# Designing a minibinder for a Geothrix Rrf2 family regulator

The target was an Rrf2 family transcriptional regulator from Geothrix.

Target sequence: MQHSELGIAPSRSIFHTPTRYALQVLVRLPSDGTYRLARCLAADLELPGPYLAKILQILSQCGILESHRGPAGGFRLNRAPEEITLKEVVVAMEGPEPFGDCLLGHHGGKDGCHCPIRPAWDVLQNQLTAFMAETTLQDLKVSHDLSSISDEPDRPDAVPV

Starting binder: PSAFEIFLEYFLEMMEDFDEEDIEEMEEFIRENEDEFEFYVDELMELDEDEFFFFIAEAYMQN

Predicted starting complex, target first:
């Protein structure tokens, strides 16, 4: 078996890969509560069926999606996109503390942490949390729709470096 | 049952609600790479369920 066959591409997301795809799934689900089949979503994202199905399972278990079996079934948003926050999705996919307690990865807890940068890190984490709590799936859908209008491969916010 | 067969059964139980085509696809992938997965069994069994699943599924996605 050849381990050198691993495809490695740089990632520029602060979230793990399943979380990124979860957001991409959610922006592609109809706002009117119409169901979509997992296979159709997997084809749109060019993901293997099992990979996407696990993401959908997690999102359903957390109450963000509703699933239904049968010929008209699939998955749909359980609430209007304006009612689903980025924070909910990130917590569902990453857990309740997605940025951790310490920038350096040390786990000391409140009583044991003497890190001099911890107060500044706490301020940044609070700002990130507030941003995620204020950003809705509707906001993400608007951003997604704008990038689709500008045609691929460019992104609206891409900056030459 | 061997450690590999126990590992495979554990993974396939996570897929019990998946489409049969998806289940067969993943089982075939794991069996085709049995020696590699058997080599990593101890490390993989230390992951939580979601991490375990996505590690295997991402390996599949890259092959």
């Amino acid at each position: 078996m050849q381990h050198s066959e691993l495809g490695i591409a740089p990632s520029r997301s602060i979230f793990h890969t399943p979380t990124r795809y979860a957001l991409q799934v959610l922006v592609r689900l109809p706002s009117d509560g119409t169901y979509r089949l997992a296979r159709c979503l997997a084809a749109d994202l060019e993901l293997p069926g099992p990979y996407l199905a696990k993401i959908l399972q997690i999102l359903s278990q957390c109450g963000i999606l509703e699933s239904h079996r049968g010929p008209a079934g699939g998955f749909r948003l359980n609430r209007a996109p304006e009612e689903i926050t980025l924070k909910e999705v990130v917590v569902a996919m990453e857990g309740p503390e997605p940025f951790g307690d310490c920038l350096l990865g040390h786990h000391g807890g409140k009583d044991g942490c003497h890190c001099p940068i911890r107060p500044a890190w706490d301020v940044l984490q609070n700002q990130l949390t507030a941003f995620m709590a204020e950003t809705t799936l509707q906001d993400l859908k608007v951003s997604h729709d704008l990038s689709s209008i500008s045609d691929e491969p460019d992104r609206p916010d891409a900056v030459p470096v | 049952p061997s450690a590999f067969e126990i590992f495979l059964e554990y993974f396939l139980e996570m897929m019990e609600d998946f489409d049969e085509e998806d289940i067969e696809e993943m089982e075939e992938f794991i069996r085709e790479n049995e020696d590699e997965f058997e080599f990593y069994v101890d490390e993989l069994m230390e992951l939580d369920e979601d991490e375990f699943f996505f590690f295997i599924a991402e390996a599949y996605m890259q092959n």

All structures and binding outcomes here were predicted computationally, and none was measured in an assay.

## Around the target's Pro48 and Pro50

Design 1 introduced Tyr60→Met and Met61→Ala into the starting binder, our first reference (the best design so far). Both old residues, in the third helix, touched the target's Pro48. The pair was expected to help and became the reference. Both positions kept that contact, while Met60 also reached the target's Pro50 and Ala61 its Tyr51. Elsewhere, binder Glu25 gained contact with Pro50 and Phe18 lost it. A flexible side chain beside a small one may have fitted these rings more closely.

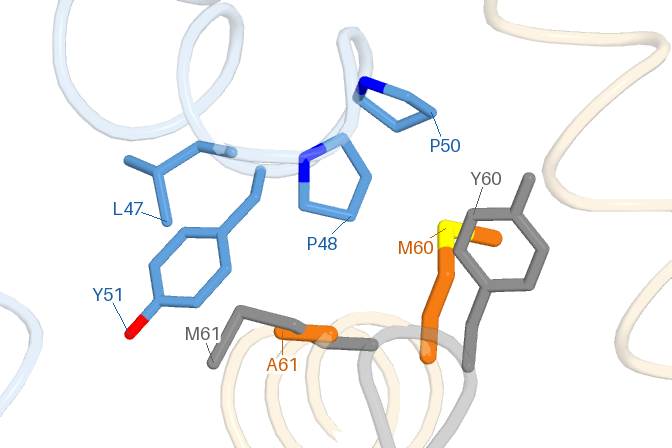
Tyr60→Met and Met61→Ala near target Pro48, Pro50 and Tyr51, with old side chains gray, new ones orange and target residues blue. Throughout, dashed lines are the polar contacts of just the one model drawn; the description keeps to bonds found in a majority of the models.

Design 2 combined Phe53→Val and Glu58→Asp. Phe53 had rested against the target's Pro50 and Lys54, while Glu58 touched its Thr17 and hydrogen-bonded to its Tyr51. These mutations were expected to hurt badly, and no reliable complex emerged. Valine may have been too short to cover the proline ring and lysine stem, though neither mutation was tested alone.

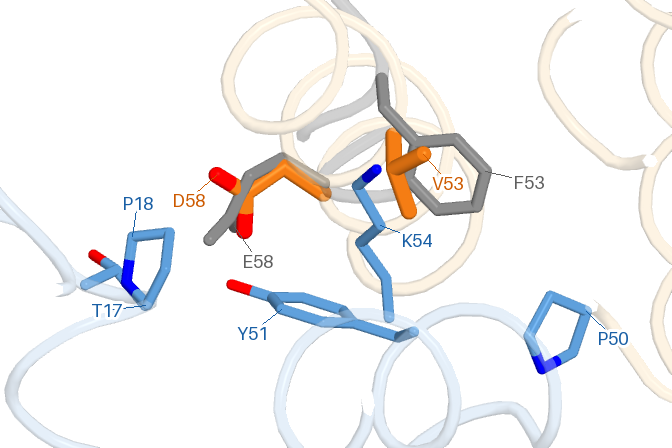
Phe53→Val and Glu58→Asp overlaid on the reference pose, near target Thr17, Pro50, Tyr51 and Lys54.

In design 3, Glu25→Leu and Met60→Gln replaced two binder residues touching the target's Pro50, with Met60 also covering Pro48. The prediction was that this would hurt greatly. The model could not place the binder with confidence. Polar glutamine plausibly suited the prolines less well, but leucine could also have contributed.

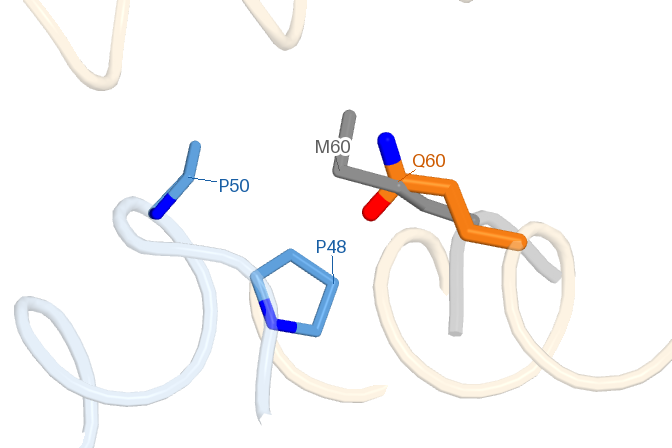
Met60→Gln overlaid on the reference pose, beside target Pro48 and Pro50.

## The rim and the central patch

Design 4 made Ile6→Lys in the binder's first helix and Asp48→Gly in a loop, neither in steady contact with the target. Little difference was expected, and the reference stayed. The new residues made no lasting contact either, which probably explained the tolerance.

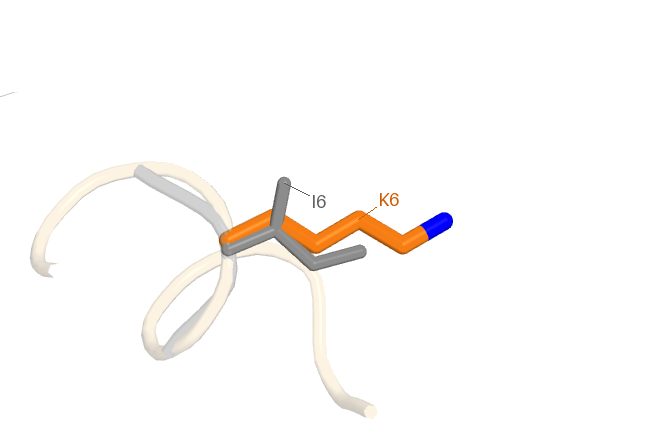
Ile6→Lys, with the old binder overlaid on the new pose and no target residue nearby.

Design 5 paired Phe53→Gly with Phe54→Trp. Phe53 lay on the target's Pro50 and Lys54, and Phe54 nestled among its Pro18, Tyr51, Lys54, Ile55, Ile58 and Met93. This was expected to hurt severely, leaving no dependable binding mode. Glycine removed a side chain and tends to weaken helices, while tryptophan may have overfilled the largely hydrophobic pocket.

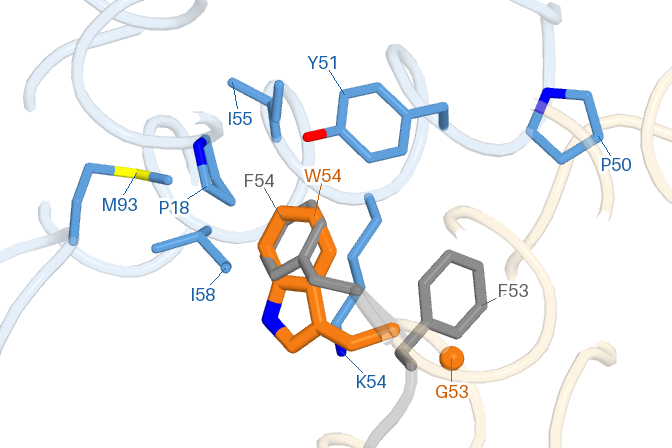
Phe53→Gly and Phe54→Trp among target Pro18, Pro50, Tyr51, Lys54, Ile55, Ile58 and Met93.

Design 6 carried Asp22→Gly, Glu25→Leu, Phe53→Tyr and Ala57→Val. The first three old residues all touched the target's Pro50, with Asp22 also meeting Gly49 and Phe53 meeting Lys54. Ala57 sat against its Tyr51. Together the mutations were expected to do great harm, and the binder's position became uncertain. An added hydroxyl or a branched valine might have crowded the interface, but no single cause could be separated.

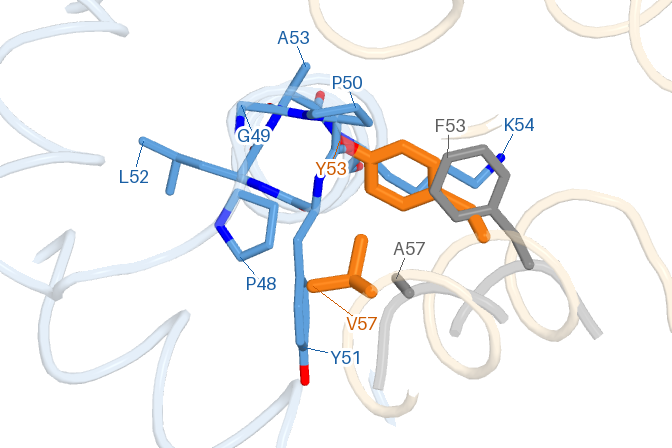
Phe53→Tyr and Ala57→Val overlaid on the reference pose, along target Pro48 to Lys54.

Design 7 tried Asp22→Arg, at the contact with the target's Gly49 and Pro50, and Phe53→Ile, at the contact with its Pro50 and Lys54. The model expected this to hurt sharply and found no convincing arrangement. Aspartate may have suited the partial positive charge at the start of the target's helix, where arginine would not. Isoleucine also lacked phenylalanine's flat face.

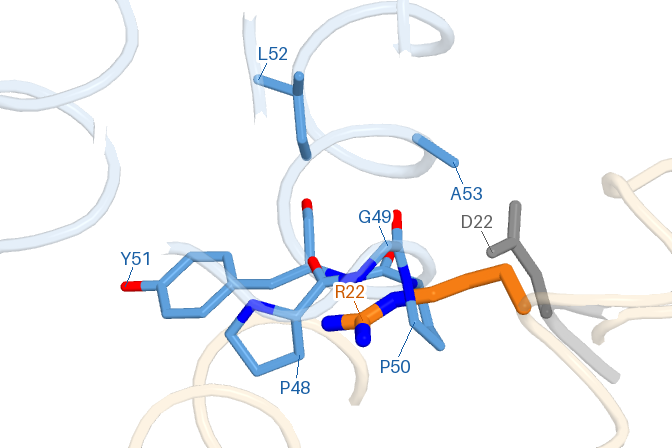
Asp22→Arg overlaid on the reference pose, beside target Pro48 to Ala53.

## The faces of the binder's second and third helices

Design 8 joined Glu25→Ile with Ala61→Met. Glu25 had touched the target's Pro50, and Ala61 its Pro48 and Tyr51. The combination was expected to hurt and was dropped. Both positions kept their partners and Met61 added the target's Leu47, but binder Met60 lost Pro50. The bulkier residues may have nudged the third helix away, so a new contact did not guarantee a better fit.

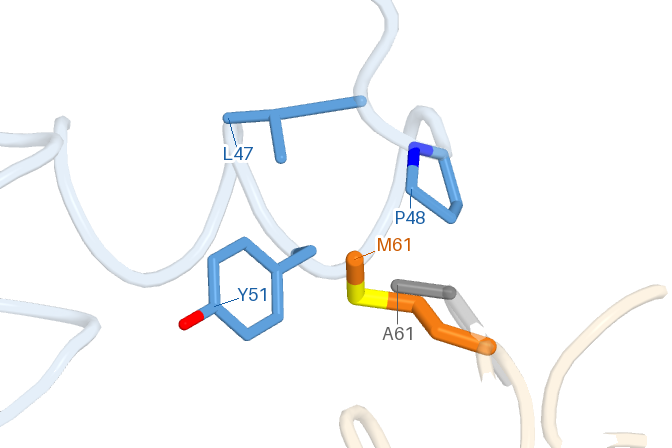
Ala61→Met beside target Leu47, Pro48 and Tyr51.

Design 9 brought Asp22→Leu and Met60→Ile. Asp22 had met the target's Gly49 and Pro50, and Met60 its Pro48 and Pro50. A heavy loss was expected, with no trustworthy placement of the binder. Hydrophobicity alone seemed insufficient: leucine gave up aspartate's charge, and isoleucine lacked methionine's reach.

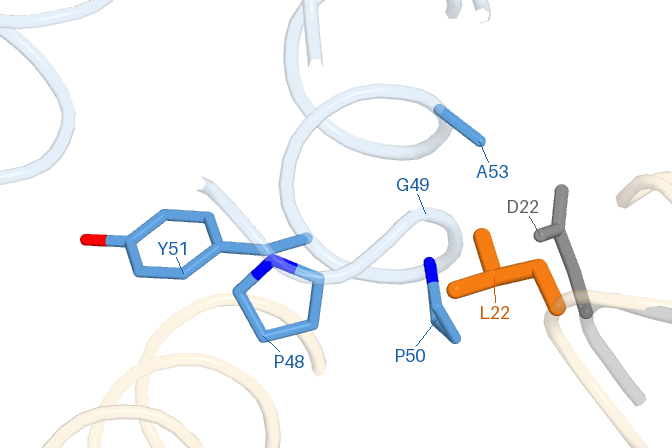
Asp22→Leu overlaid on the reference pose, near target Pro48, Gly49, Pro50, Tyr51 and Ala53.

## The binder's loops and supporting positions

Design 10 changed two binder loop residues, Asp19→Glu and Asp48→Pro, neither of which held a steady target contact in the reference. The pair was expected to help and was carried forward. Glu19 formed a salt bridge with the target's Arg69, perhaps through its longer reach. The new proline made no lasting contact but may have stiffened its loop.

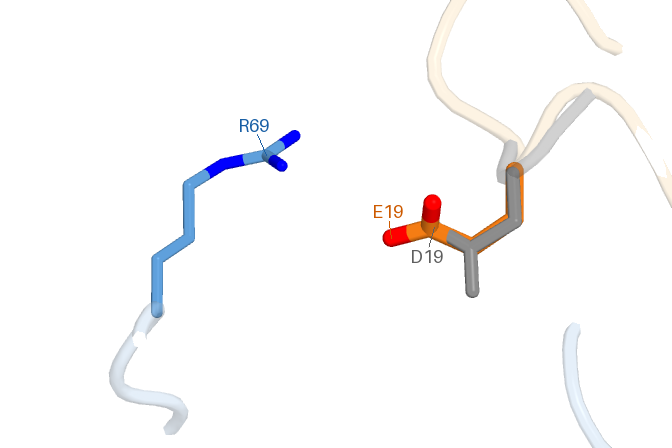
Asp19→Glu beside target Arg69.

Design 11 made Glu13→Ser, Asp42→Glu, Glu46→Gln and Ile56→Val, all at binder positions without steady target contact. This set was expected to help, and it became the reference. The new residues stayed off the interface, and binder Phe18 lost a contact with the target's Gln57, so contacts did not explain the gain. Reduced negative charge on a very acidic binder was one possibility.

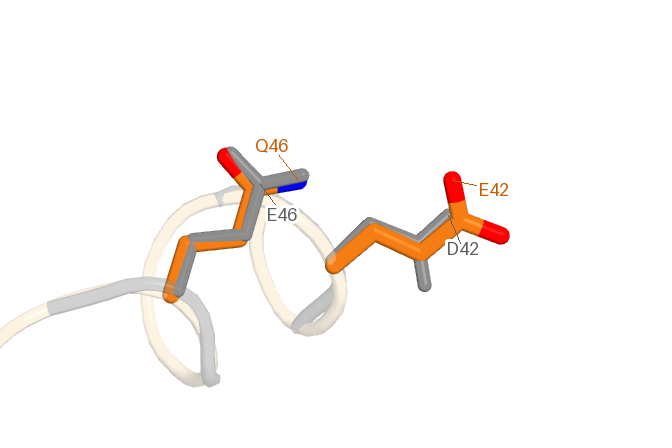
Asp42→Glu and Glu46→Gln, with the old binder overlaid on the new pose and no target residue nearby.

Design 12 introduced Ile30→Leu and Val41→Ala in the binder's second helix, where neither old residue consistently touched the target. The prediction was that they would help, so both were kept in a new reference. No contact appeared to account for this. Leucine and alanine favor helices more than isoleucine and valine do, which may have steadied the fold.

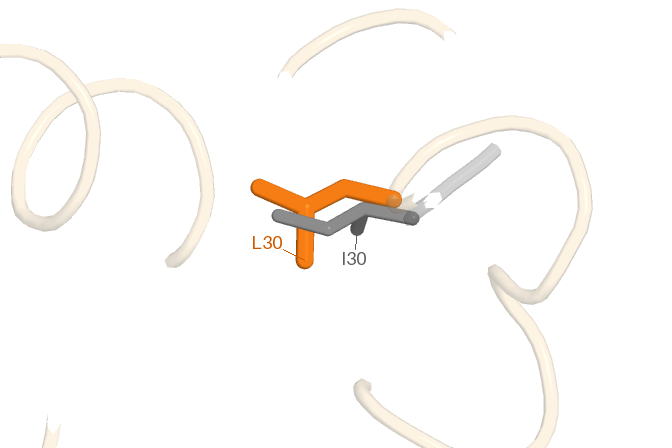
Ile30→Leu, with no target residue close enough to draw.

## Around the target's Tyr51 and Lys54

Design 13 coupled Phe52→Gln with Glu58→Asp. Phe52 had no steady target contact, whereas Glu58 touched the target's Thr17 and hydrogen-bonded to its Tyr51. These mutations were expected to hurt considerably, and the complex was no longer confidently predicted. Phe52 may have supported the binder's own packing, a role glutamine would fill poorly.

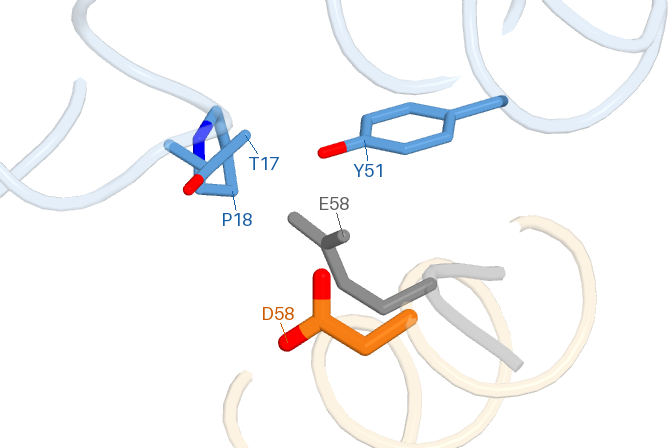
Glu58→Asp overlaid on the reference pose, near target Thr17, Pro18 and Tyr51.

Design 14 contained Phe18→Asp, Met26→Arg, Phe54→Leu and Ala57→Gly. In the reference, Phe18 touched the target's Ala53, Lys54 and Gln57, and Met26 its Pro50. Phe54 filled the pocket by the target's Ile55 and Ile58, and Ala57 met its Tyr51. The set was expected to hurt badly, and the model settled on no clear pose. Charging two hydrophobic contacts while shrinking two others probably removed too much nonpolar surface.

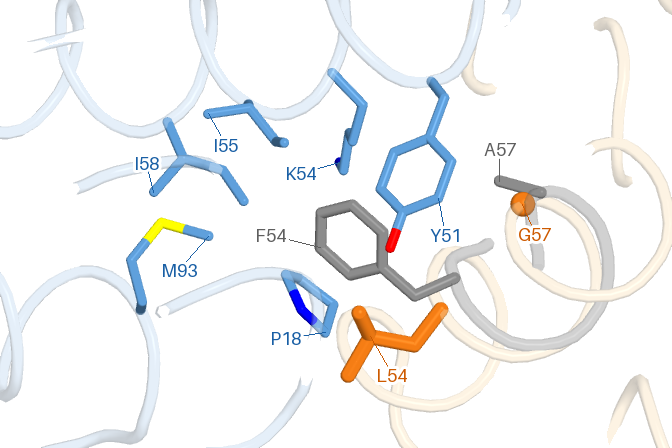
Phe54→Leu and Ala57→Gly overlaid on the reference pose, among target Pro18, Tyr51, Lys54, Ile55, Ile58 and Met93.

Design 15 combined Phe4→Ala, away from steady target contact, with Phe53→Ile, against the target's Pro50 and Lys54. Serious harm was expected, again without a reliable complex. Every replacement of Phe53 had now accompanied a large loss, suggesting that its ring mattered, although other mutations were always present.

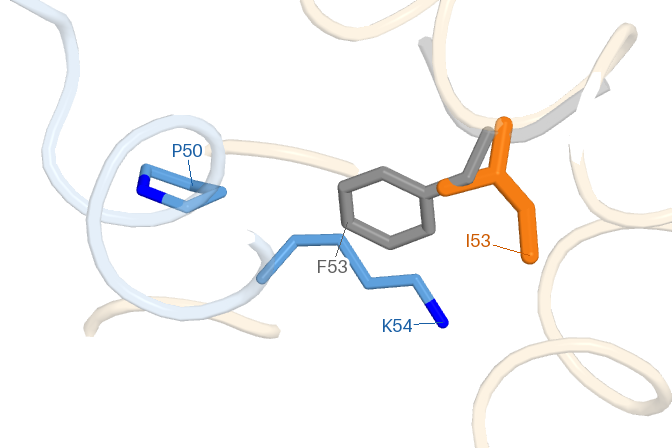
Phe53→Ile overlaid on the reference pose, beside target Pro50 and Lys54.

## The end of the binder's third helix

Design 16 paired Glu58→Asp, at the contact with the target's Thr17 and Tyr51, with Asn63→Gln at the binder's free terminus. It was expected neither to help nor to hurt, and the reference stood. Asp58 lost Thr17 but kept the hydrogen bond to Tyr51. The shorter acid thus seemed adequate, pointing to Phe53→Val and Phe52→Gln as the likelier culprits in designs 2 and 13.

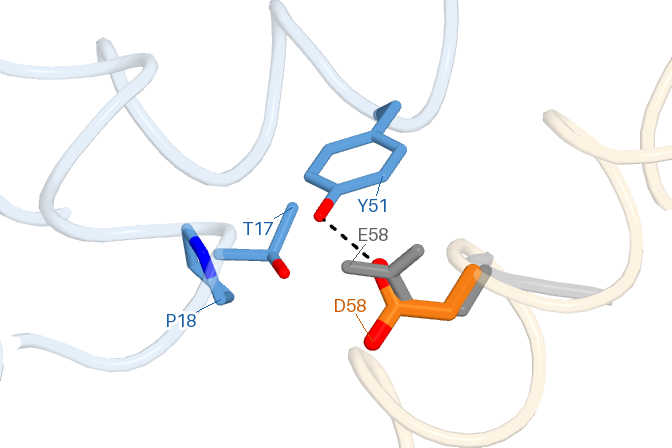
Glu58→Asp near target Thr17, Pro18 and Tyr51.

Design 17 made the same Glu58→Asp mutation with Phe11→Ile, at a first-helix position lacking steady target contact. No real change was expected, and the mutations were not kept. Asp58 again bonded to the target's Tyr51, and binder Asp17 gained a hydrogen bond to its Gln57 without evident benefit. Ile11 stayed off the interface and may have preserved enough hydrophobic packing.

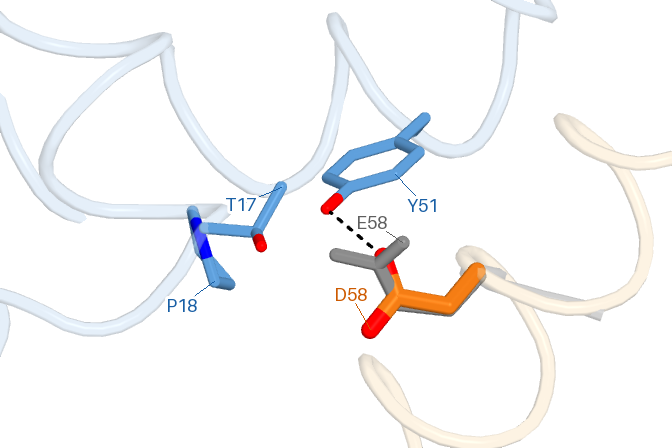
Glu58→Asp shown with target Thr17, Pro18 and Tyr51.

Design 18 made Glu42→Asp, at a position without steady target contact, and Met60→Gln, over the target's Pro48 and Pro50. This was expected to hurt, so the reference was retained. Gln60 held Pro48 but lost Pro50, although binder Phe18 picked that proline up. As in design 8, a poorer prediction accompanied position 60 losing Pro50, suggesting that methionine's nonpolar reach was useful.

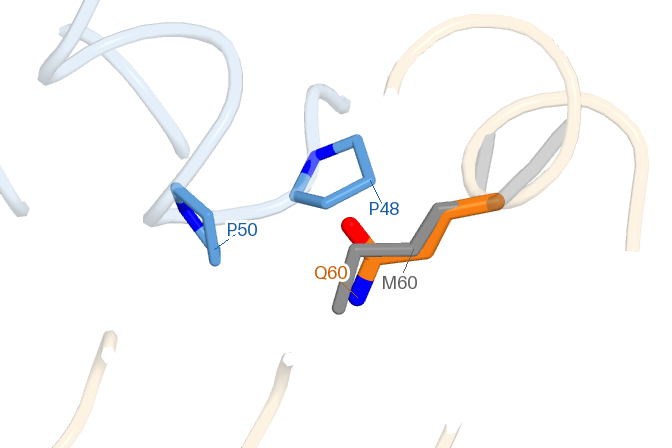
Met60→Gln beside target Pro48 and Pro50.

## The whole interface

Design 12 was the best overall, accumulating the mutations of designs 1, 10, 11 and 12. It was predicted to bind far better than the starting binder, with a confidently modelled interface, though the Glu19 salt bridge was no longer among its steady contacts.

Final binder: PSAFEIFLEYFLSMMEDFEEEDIEEMEEFLRENEDEFEFYAEELMQLPEDEFFFFVAEAMAQN

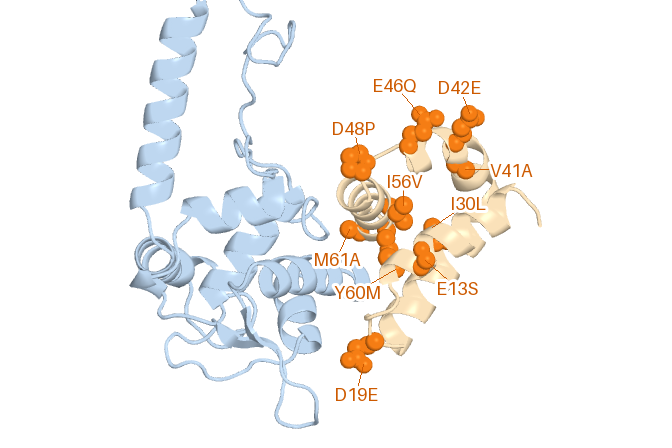
The final complex, with the target pale blue, the binder pale orange and side chains differing from the start shown as orange spheres.

The predictions favored a hydrophobic center on the binder: Phe54 in the pocket around the target's Tyr51, Ile55 and Ile58, and Phe53 across its Pro50 and Lys54. Binder Phe18 and Met26 extended this surface. They also favored small alanines at binder positions 57 and 61 against Tyr51, and a flexible methionine at 60 spanning the target's two prolines.

Around that center, the favored designs kept acidic residues: Asp22 by the target's Gly49 and Pro50, Glu25 by its Pro50, Asp50 in a salt bridge with its Lys54, and Glu58 bonded to its Tyr51, where aspartate also served.

The predictions argued against replacing Phe53, Phe54 or Asp22, putting glutamine or isoleucine at 60, adding bulk at 61 alongside a hydrophobic residue at 25, or making Phe52 polar. Because mutations always came in groups, these preferences remained inferences about individual positions.